The target, glutaredoxin 1 from Sphingomonadaceae: MTDTPFRPRIWLLKSCPFCLKLRIALSEMAMEGRVEYIVFEKGDAAEADLRARLTQAGITPSYPAAEVAPGEYATESDDLIARYASEVGVDPETDLPLLRYYREGVFPKFLDMFQTLKDMGHDPA

The starting design, a 63-residue minibinder: SELTAEEFEELFSSMDSEFKKKFAKELTELLEEFEKVAKGQGGRAERIVEILKEFFEQYKQAA

In silico complex, binder last:
């Protein structure tokens, strides 16, 4: 009898900056070998499968999402980062400088793009 | 702050090609800065730079 640890499954929408935030955090925490990444594009079978799993668990579908334990799901990139940082015993504010540089330098550019669109009158389509 | 990934993709898809090209140029400059910060920090930093390059390539290609 073998006692195999559960490997979390992490669904990442390929073009999503929130998903990239989580992927950077997990990589900097040396967790890439301890999780299974499922990278998908809009319309993929993996997206449909994830949405069904989240809905069955009573969770409004959003990305990134993770199966954090067998049959147990969670969403929200910052919550997932905090969960795994706690599990590996690191402080994401002091121990993950590349995540911090992404959060402070790169991620705001995506948010600024949205603000620019709103300023030009491109409301949600 | 409150945009979902799905909302972000819809908004980016709706932009004209000149806006997309300007954004792609900004991402290229950010990648160069990120590489400087990551330089000499070891294999995990190199892996993260690769992840970022692959991600930005999508936006460069879409422009």

The binder's three helices cover target loop K14–C16, the target helix running from P17 to E28, and a largely hydrophobic helical surface from target L98 to L117. All structures and binding changes here come from computational prediction, not measurement. Each variant carries mutations in the binder and is compared with the parent, the best design up to that point.

Does R44K+F55L do anything to predicted binding?

Result: Yes, it weakens it greatly. In the parent's third helix, R44 hydrogen-bonds to the backbone of target E28, and F55 nestles among target S15, C16, P17, L20 and F110. The variant cannot be placed reliably, so its contacts are unknown. Leucine may underfill the space the ring occupied, though lysine could also contribute.

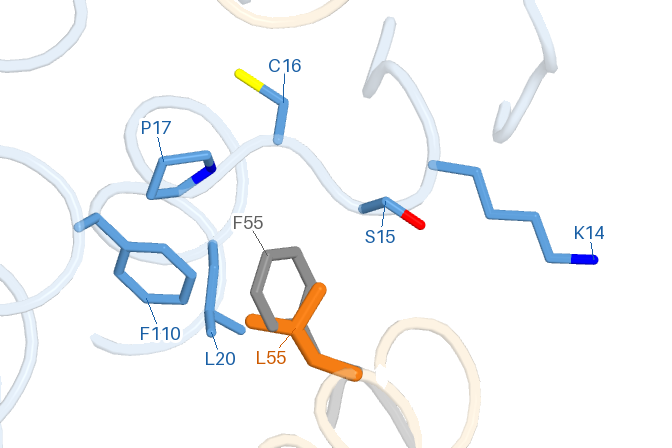
Binder F55L near target S15, P17, L20 and F110, with the old side chain gray, the new one orange and target residues blue. Here and below, any dashes link polar atoms that lie close in one sampled model; the text goes by what most predictions agree on, which may be fewer bonds.

Would Q58L+Y59F disrupt binding?

Result: No, predicted binding looks undisturbed. These third-helix residues give up their hydrogen bonds to the backbone of target K14 and S15. L58 still touches both of those residues, and F59 still meets target F110, so nonpolar contact may suffice here. The parent stays.

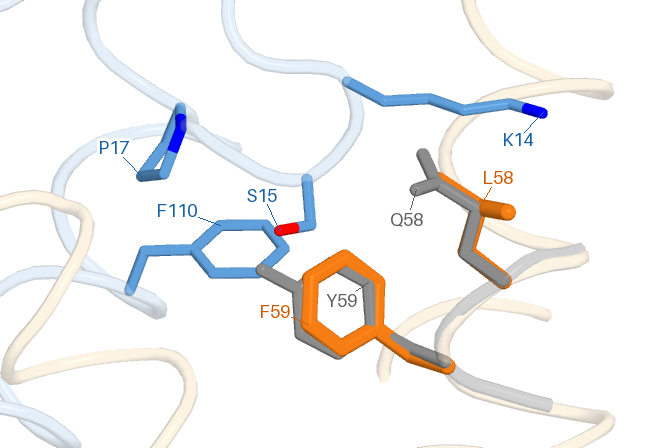
Binder Q58L+Y59F with target K14, S15, P17 and F110.

Is I51V+Q58K likely to gain or lose affinity?

Result: It is predicted to lose a great deal. V51, in the third helix, still reaches target R23 but offers less surface. K58 loses target K14, perhaps because the two positive charges repel. Binder R44 also loses its hydrogen bond to target E28.

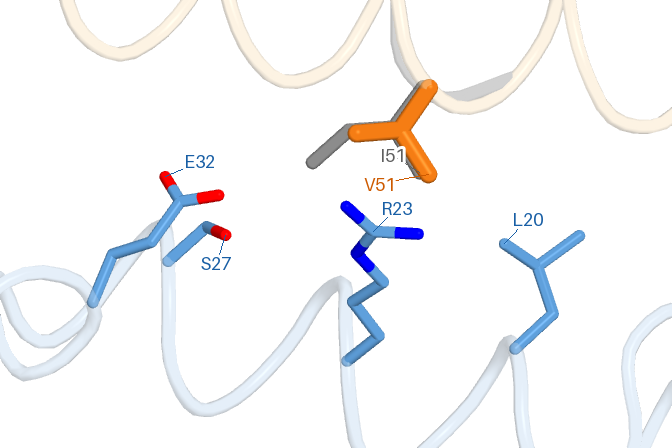
Binder I51V with target L20, R23, S27 and E32.

Is S1R+F55Y harmful or helpful to the complex?

Result: Very harmful in the prediction, which finds no dependable binding arrangement. The N-terminal S1 has no consistent target contact in the parent, making position 55 the likelier cause. Tyrosine's hydroxyl may fit poorly beside target P17, L20 and F110.

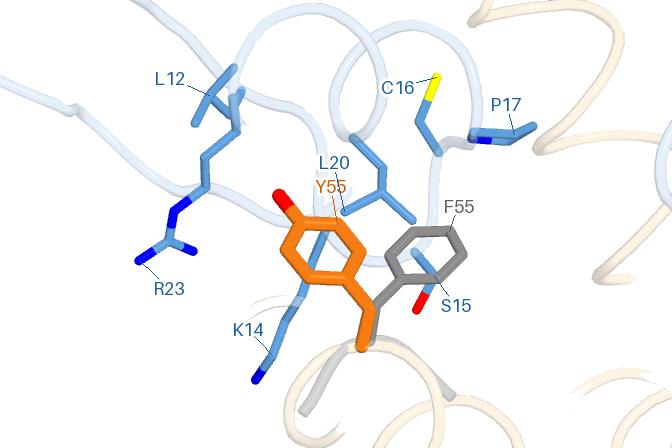
Binder F55Y with target S15, C16, P17 and L20.

Does E9F+F55M have any effect on binding?

Result: Yes, predicted binding is much weaker, and the binder's placement is again uncertain. Phenylalanine cannot make the hydrogen bond that first-helix E9 forms with target S15, and flexible methionine lacks the flat face of F55. Either could be responsible.

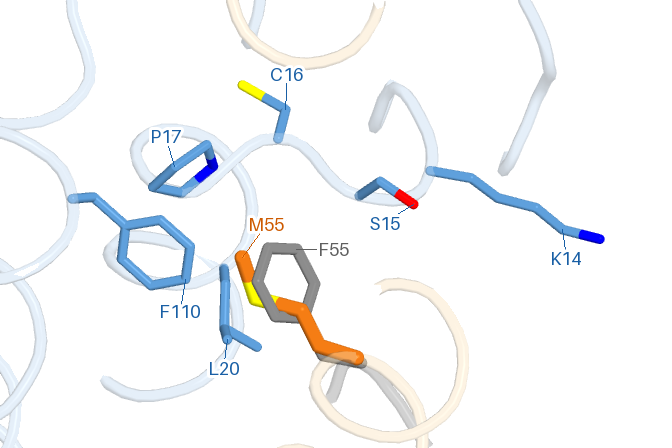
Binder F55M with target S15, P17, L20 and F110.

Would L3R+F23R disrupt binding?

Result: Yes, modelled binding is severely disrupted. L3, in the N-terminal loop, leans against target F114, whereas R3 only grazes target T60. Second-helix F23 covers target K109, F110 and M113, of which R23 keeps only M113. Replacing hydrophobic side chains with charged ones probably suits this greasy surface poorly.

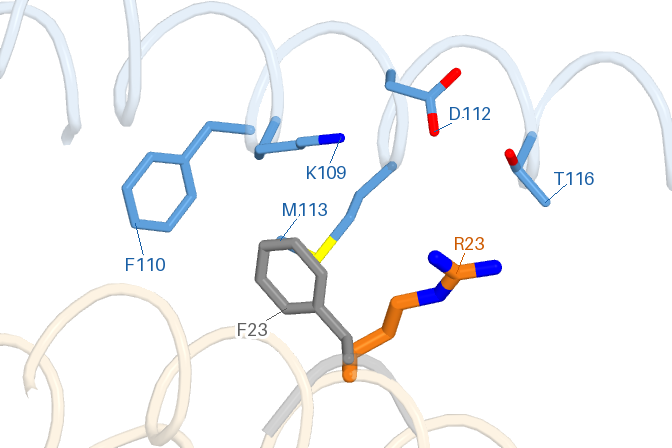
Binder F23R with target K109, F110 and M113.

Should E26R+L52V be expected to gain or lose affinity?

Result: It is expected to gain. In the second helix, E26 only brushes target K109, while R26 reaches target M113, despite bringing a like charge near target K109. In the third helix, the smaller V52 trades target Y102 for target I24. Binder F12 and M15 also pick up target F114, so the gain may reflect a resettling of the interface. Both mutations carry into the new parent.

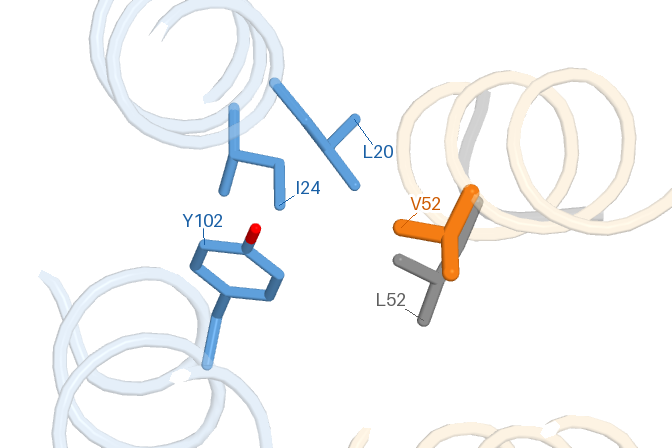
Binder L52V with target L20, I24 and Y102.

Is R44L+F55Y harmful or helpful to the complex?

Result: It is computed to be very harmful. L44 keeps target E28 but loses target A30. Y55 gains a hydrogen bond from its backbone to target S15 and still touches target L20, yet leaves target C16, P17 and F110. The more polar ring seems not to sit where phenylalanine does.

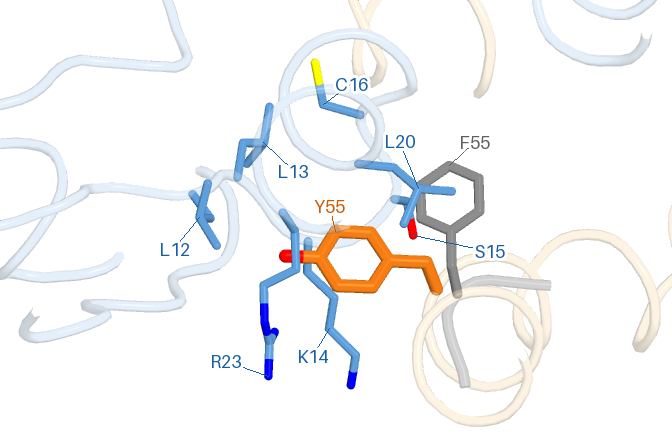
Binder F55Y with target S15, C16, L20 and R23.

Does I51Y+Q58L change binding at all?

Result: Yes, it strengthens predicted binding. Y51 keeps target R23 and extends to target E32, forming a hydrogen bond that isoleucine cannot. L58 stays against target K14 and S15 without glutamine's hydrogen bond. Farther away, binder S1 gains a backbone hydrogen bond to target Q115, and binder E7 a salt bridge with target K118. Q58L appeared earlier in a neutral pair, which hints at Y51 without isolating it. Both mutations join the parent.

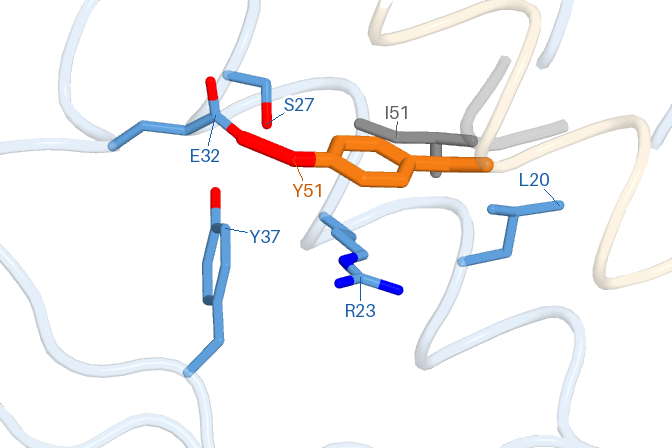
Binder I51Y with target R23, S27, E32 and Y37.

Would F12M+Y51E disrupt binding?

Result: Yes, the predicted disruption is large. First-helix F12 rests against target F114, but M12 finds no lasting partner. E51 still touches target R23 but loses target E32, hydrogen bond included. A carboxylate plausibly makes a poor neighbor for that glutamate.

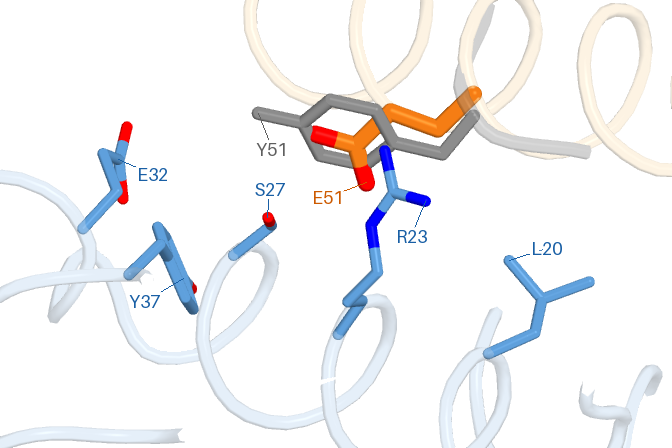
Binder Y51E with target R23, S27, E32 and Y37.

Is F55L+Y59Q likely to gain or lose affinity?

Result: A large loss is predicted. L55 keeps most of phenylalanine's neighbors but drops target C16. Q59 preserves the hydrogen bond to the backbone of target S15 while losing target F110 and F114. Since Y59F was tolerated in an earlier pair, the ring at 59 may matter more than the hydrogen bond, although F55L clouds the comparison.

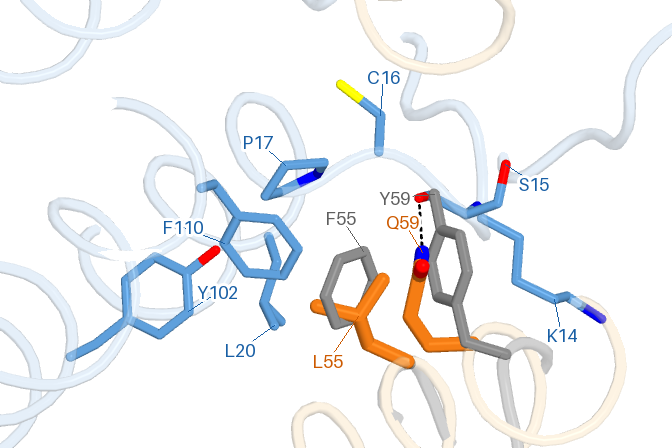
Binder F55L+Y59Q with target S15, C16, P17, L20 and F110.

Is A38E+L58M harmful or helpful to the complex?

Result: Very harmful, according to the model. A38, in the second helix, sits against target L98, which E38 scarcely reaches. M58 keeps leucine's partners, target K14 and S15, so a charge beside a hydrophobic patch is the more plausible problem. The links from binder S1 and E7 to target Q115 and K118 also vanish.

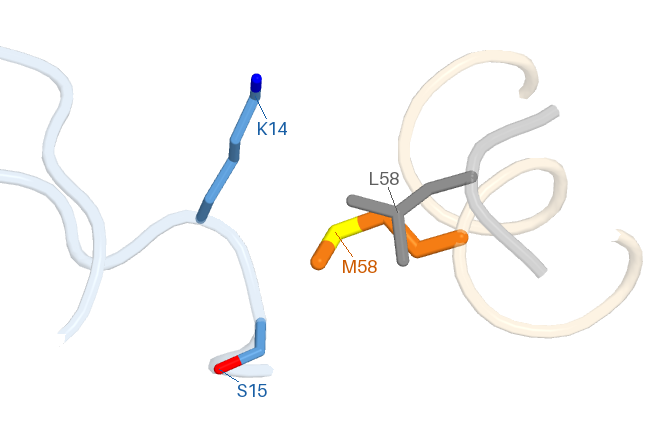
Binder L58M with target K14 and S15.

Does F23W+A38F do anything to binding?

Result: Yes, it sharply weakens predicted binding. W23 retains target F110 and M113 but loses target F114. F38 adds target P97 and Y101 to its contact with target L98, yet binder S1, A5 and E7 lose distant partners. Extra bulk on the second helix may shift the whole binder.

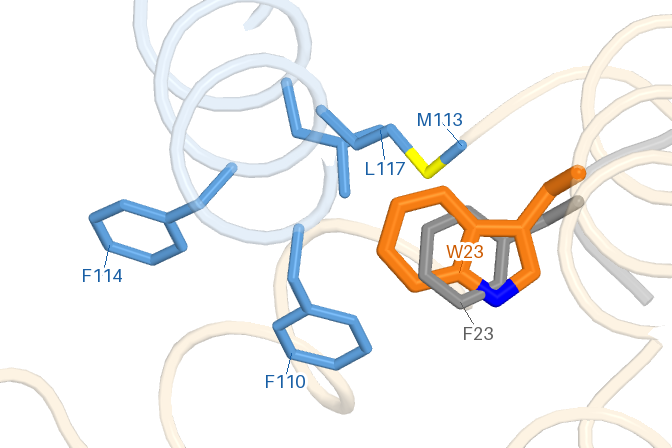
Binder F23W with target F110, M113, F114 and L117.

Would T4K+F19S disrupt binding?

Result: No, it enhances predicted binding. Position 4 lies in the N-terminal loop and position 19 in the second helix, and neither holds a consistent target contact in the parent or the variant. Elsewhere, binder L11 gains target K118 while binder M15 loses target F114. These contacts do not explain the gain. Both mutations pass into the parent.

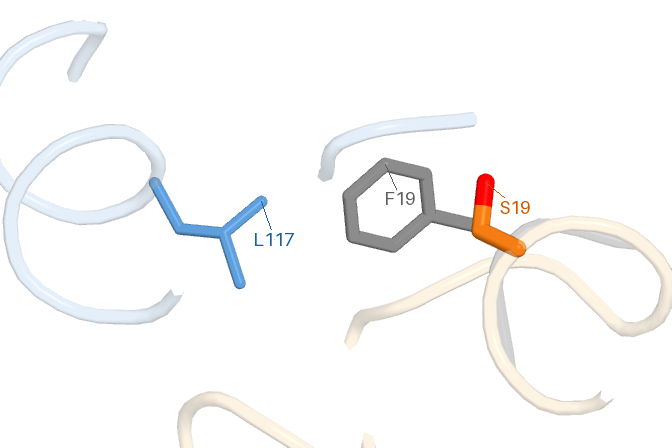
Binder F19S with target L117.

Is E9K+F34W likely to gain or lose affinity?

Result: It is likely to lose affinity, by the model's estimate. K9 stays beside target S15 but lacks glutamate's hydrogen bond. Second-helix W34 keeps target L98, Y101 and Y102 and adds target I24, while binder E6 loses its backbone hydrogen bond to target K42. The lost polar contacts may outweigh the larger ring, or the ring itself may crowd the site.

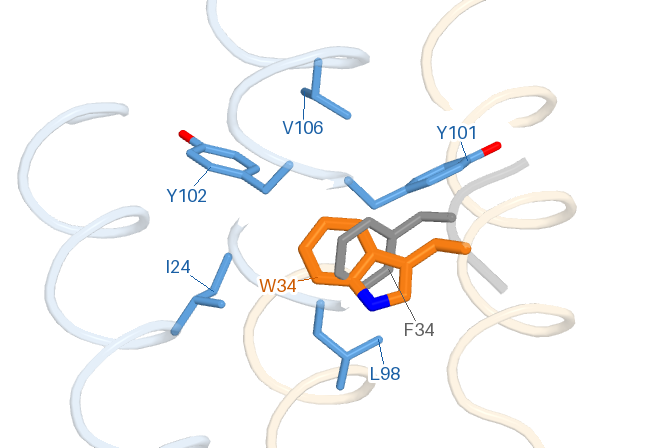
Binder F34W with target I24, L98, Y101 and Y102.

Is E6D+E10D harmful or helpful to the complex?

Result: Neither; the prediction is roughly neutral. D6, just before the first helix, keeps the backbone hydrogen bond to target K42 but lies less snugly against it. D10, unlike E10, forms a salt bridge with that lysine, while binder L58 loses target K14. These changes may offset one another, and the parent stays.

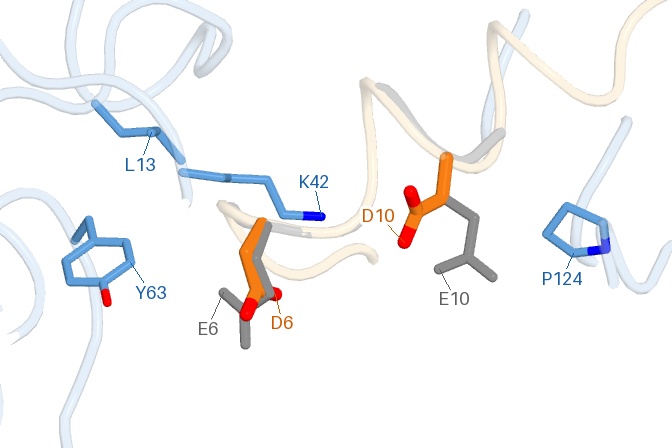
Binder E6D+E10D with target L13, K42, Y63 and P124.

The best design overall carries T4K+F19S+E26R+I51Y+L52V+Q58L. Its modelled interface is confident, and it is predicted to bind far better than the starting design.

Final sequence: SELKAEEFEELFSSMDSESKKKFAKRLTELLEEFEKVAKGQGGRAERIVEYVKEFFELYKQAA

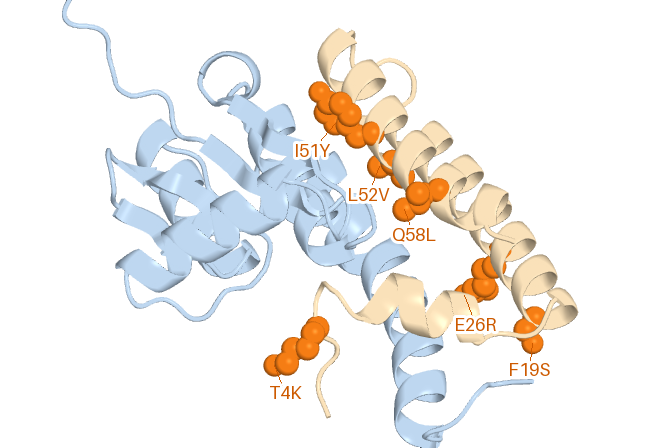
The whole final complex, with the target pale blue, the binder pale orange and side chains that differ from the start as orange spheres.

Because mutations came in pairs, the preferences at single positions are inferences. The predictions most consistently favor phenylalanine at binder position 55, against target S15–P17, L20 and F110: every variant with leucine, methionine or tyrosine there fares far worse. They also favor hydrophobic cover for target F110 and F114, supplied by binder L3, F8, F12, F23 and an aromatic ring at 59. Near target L98, they favor binder F34 and a small A38.

At the polar rim, the predictions favor binder Y51 reaching target R23 and E32, binder E9 hydrogen-bonding to target S15, and arginine kept at binder position 44. Binder V52 fits against target I24, and position 58 accepts glutamine or leucine. They disfavor charges at binder positions 3, 23 and 38, lysine at 58, valine or glutamate at 51, and larger rings along the second helix, where added contact does not bring better predicted binding.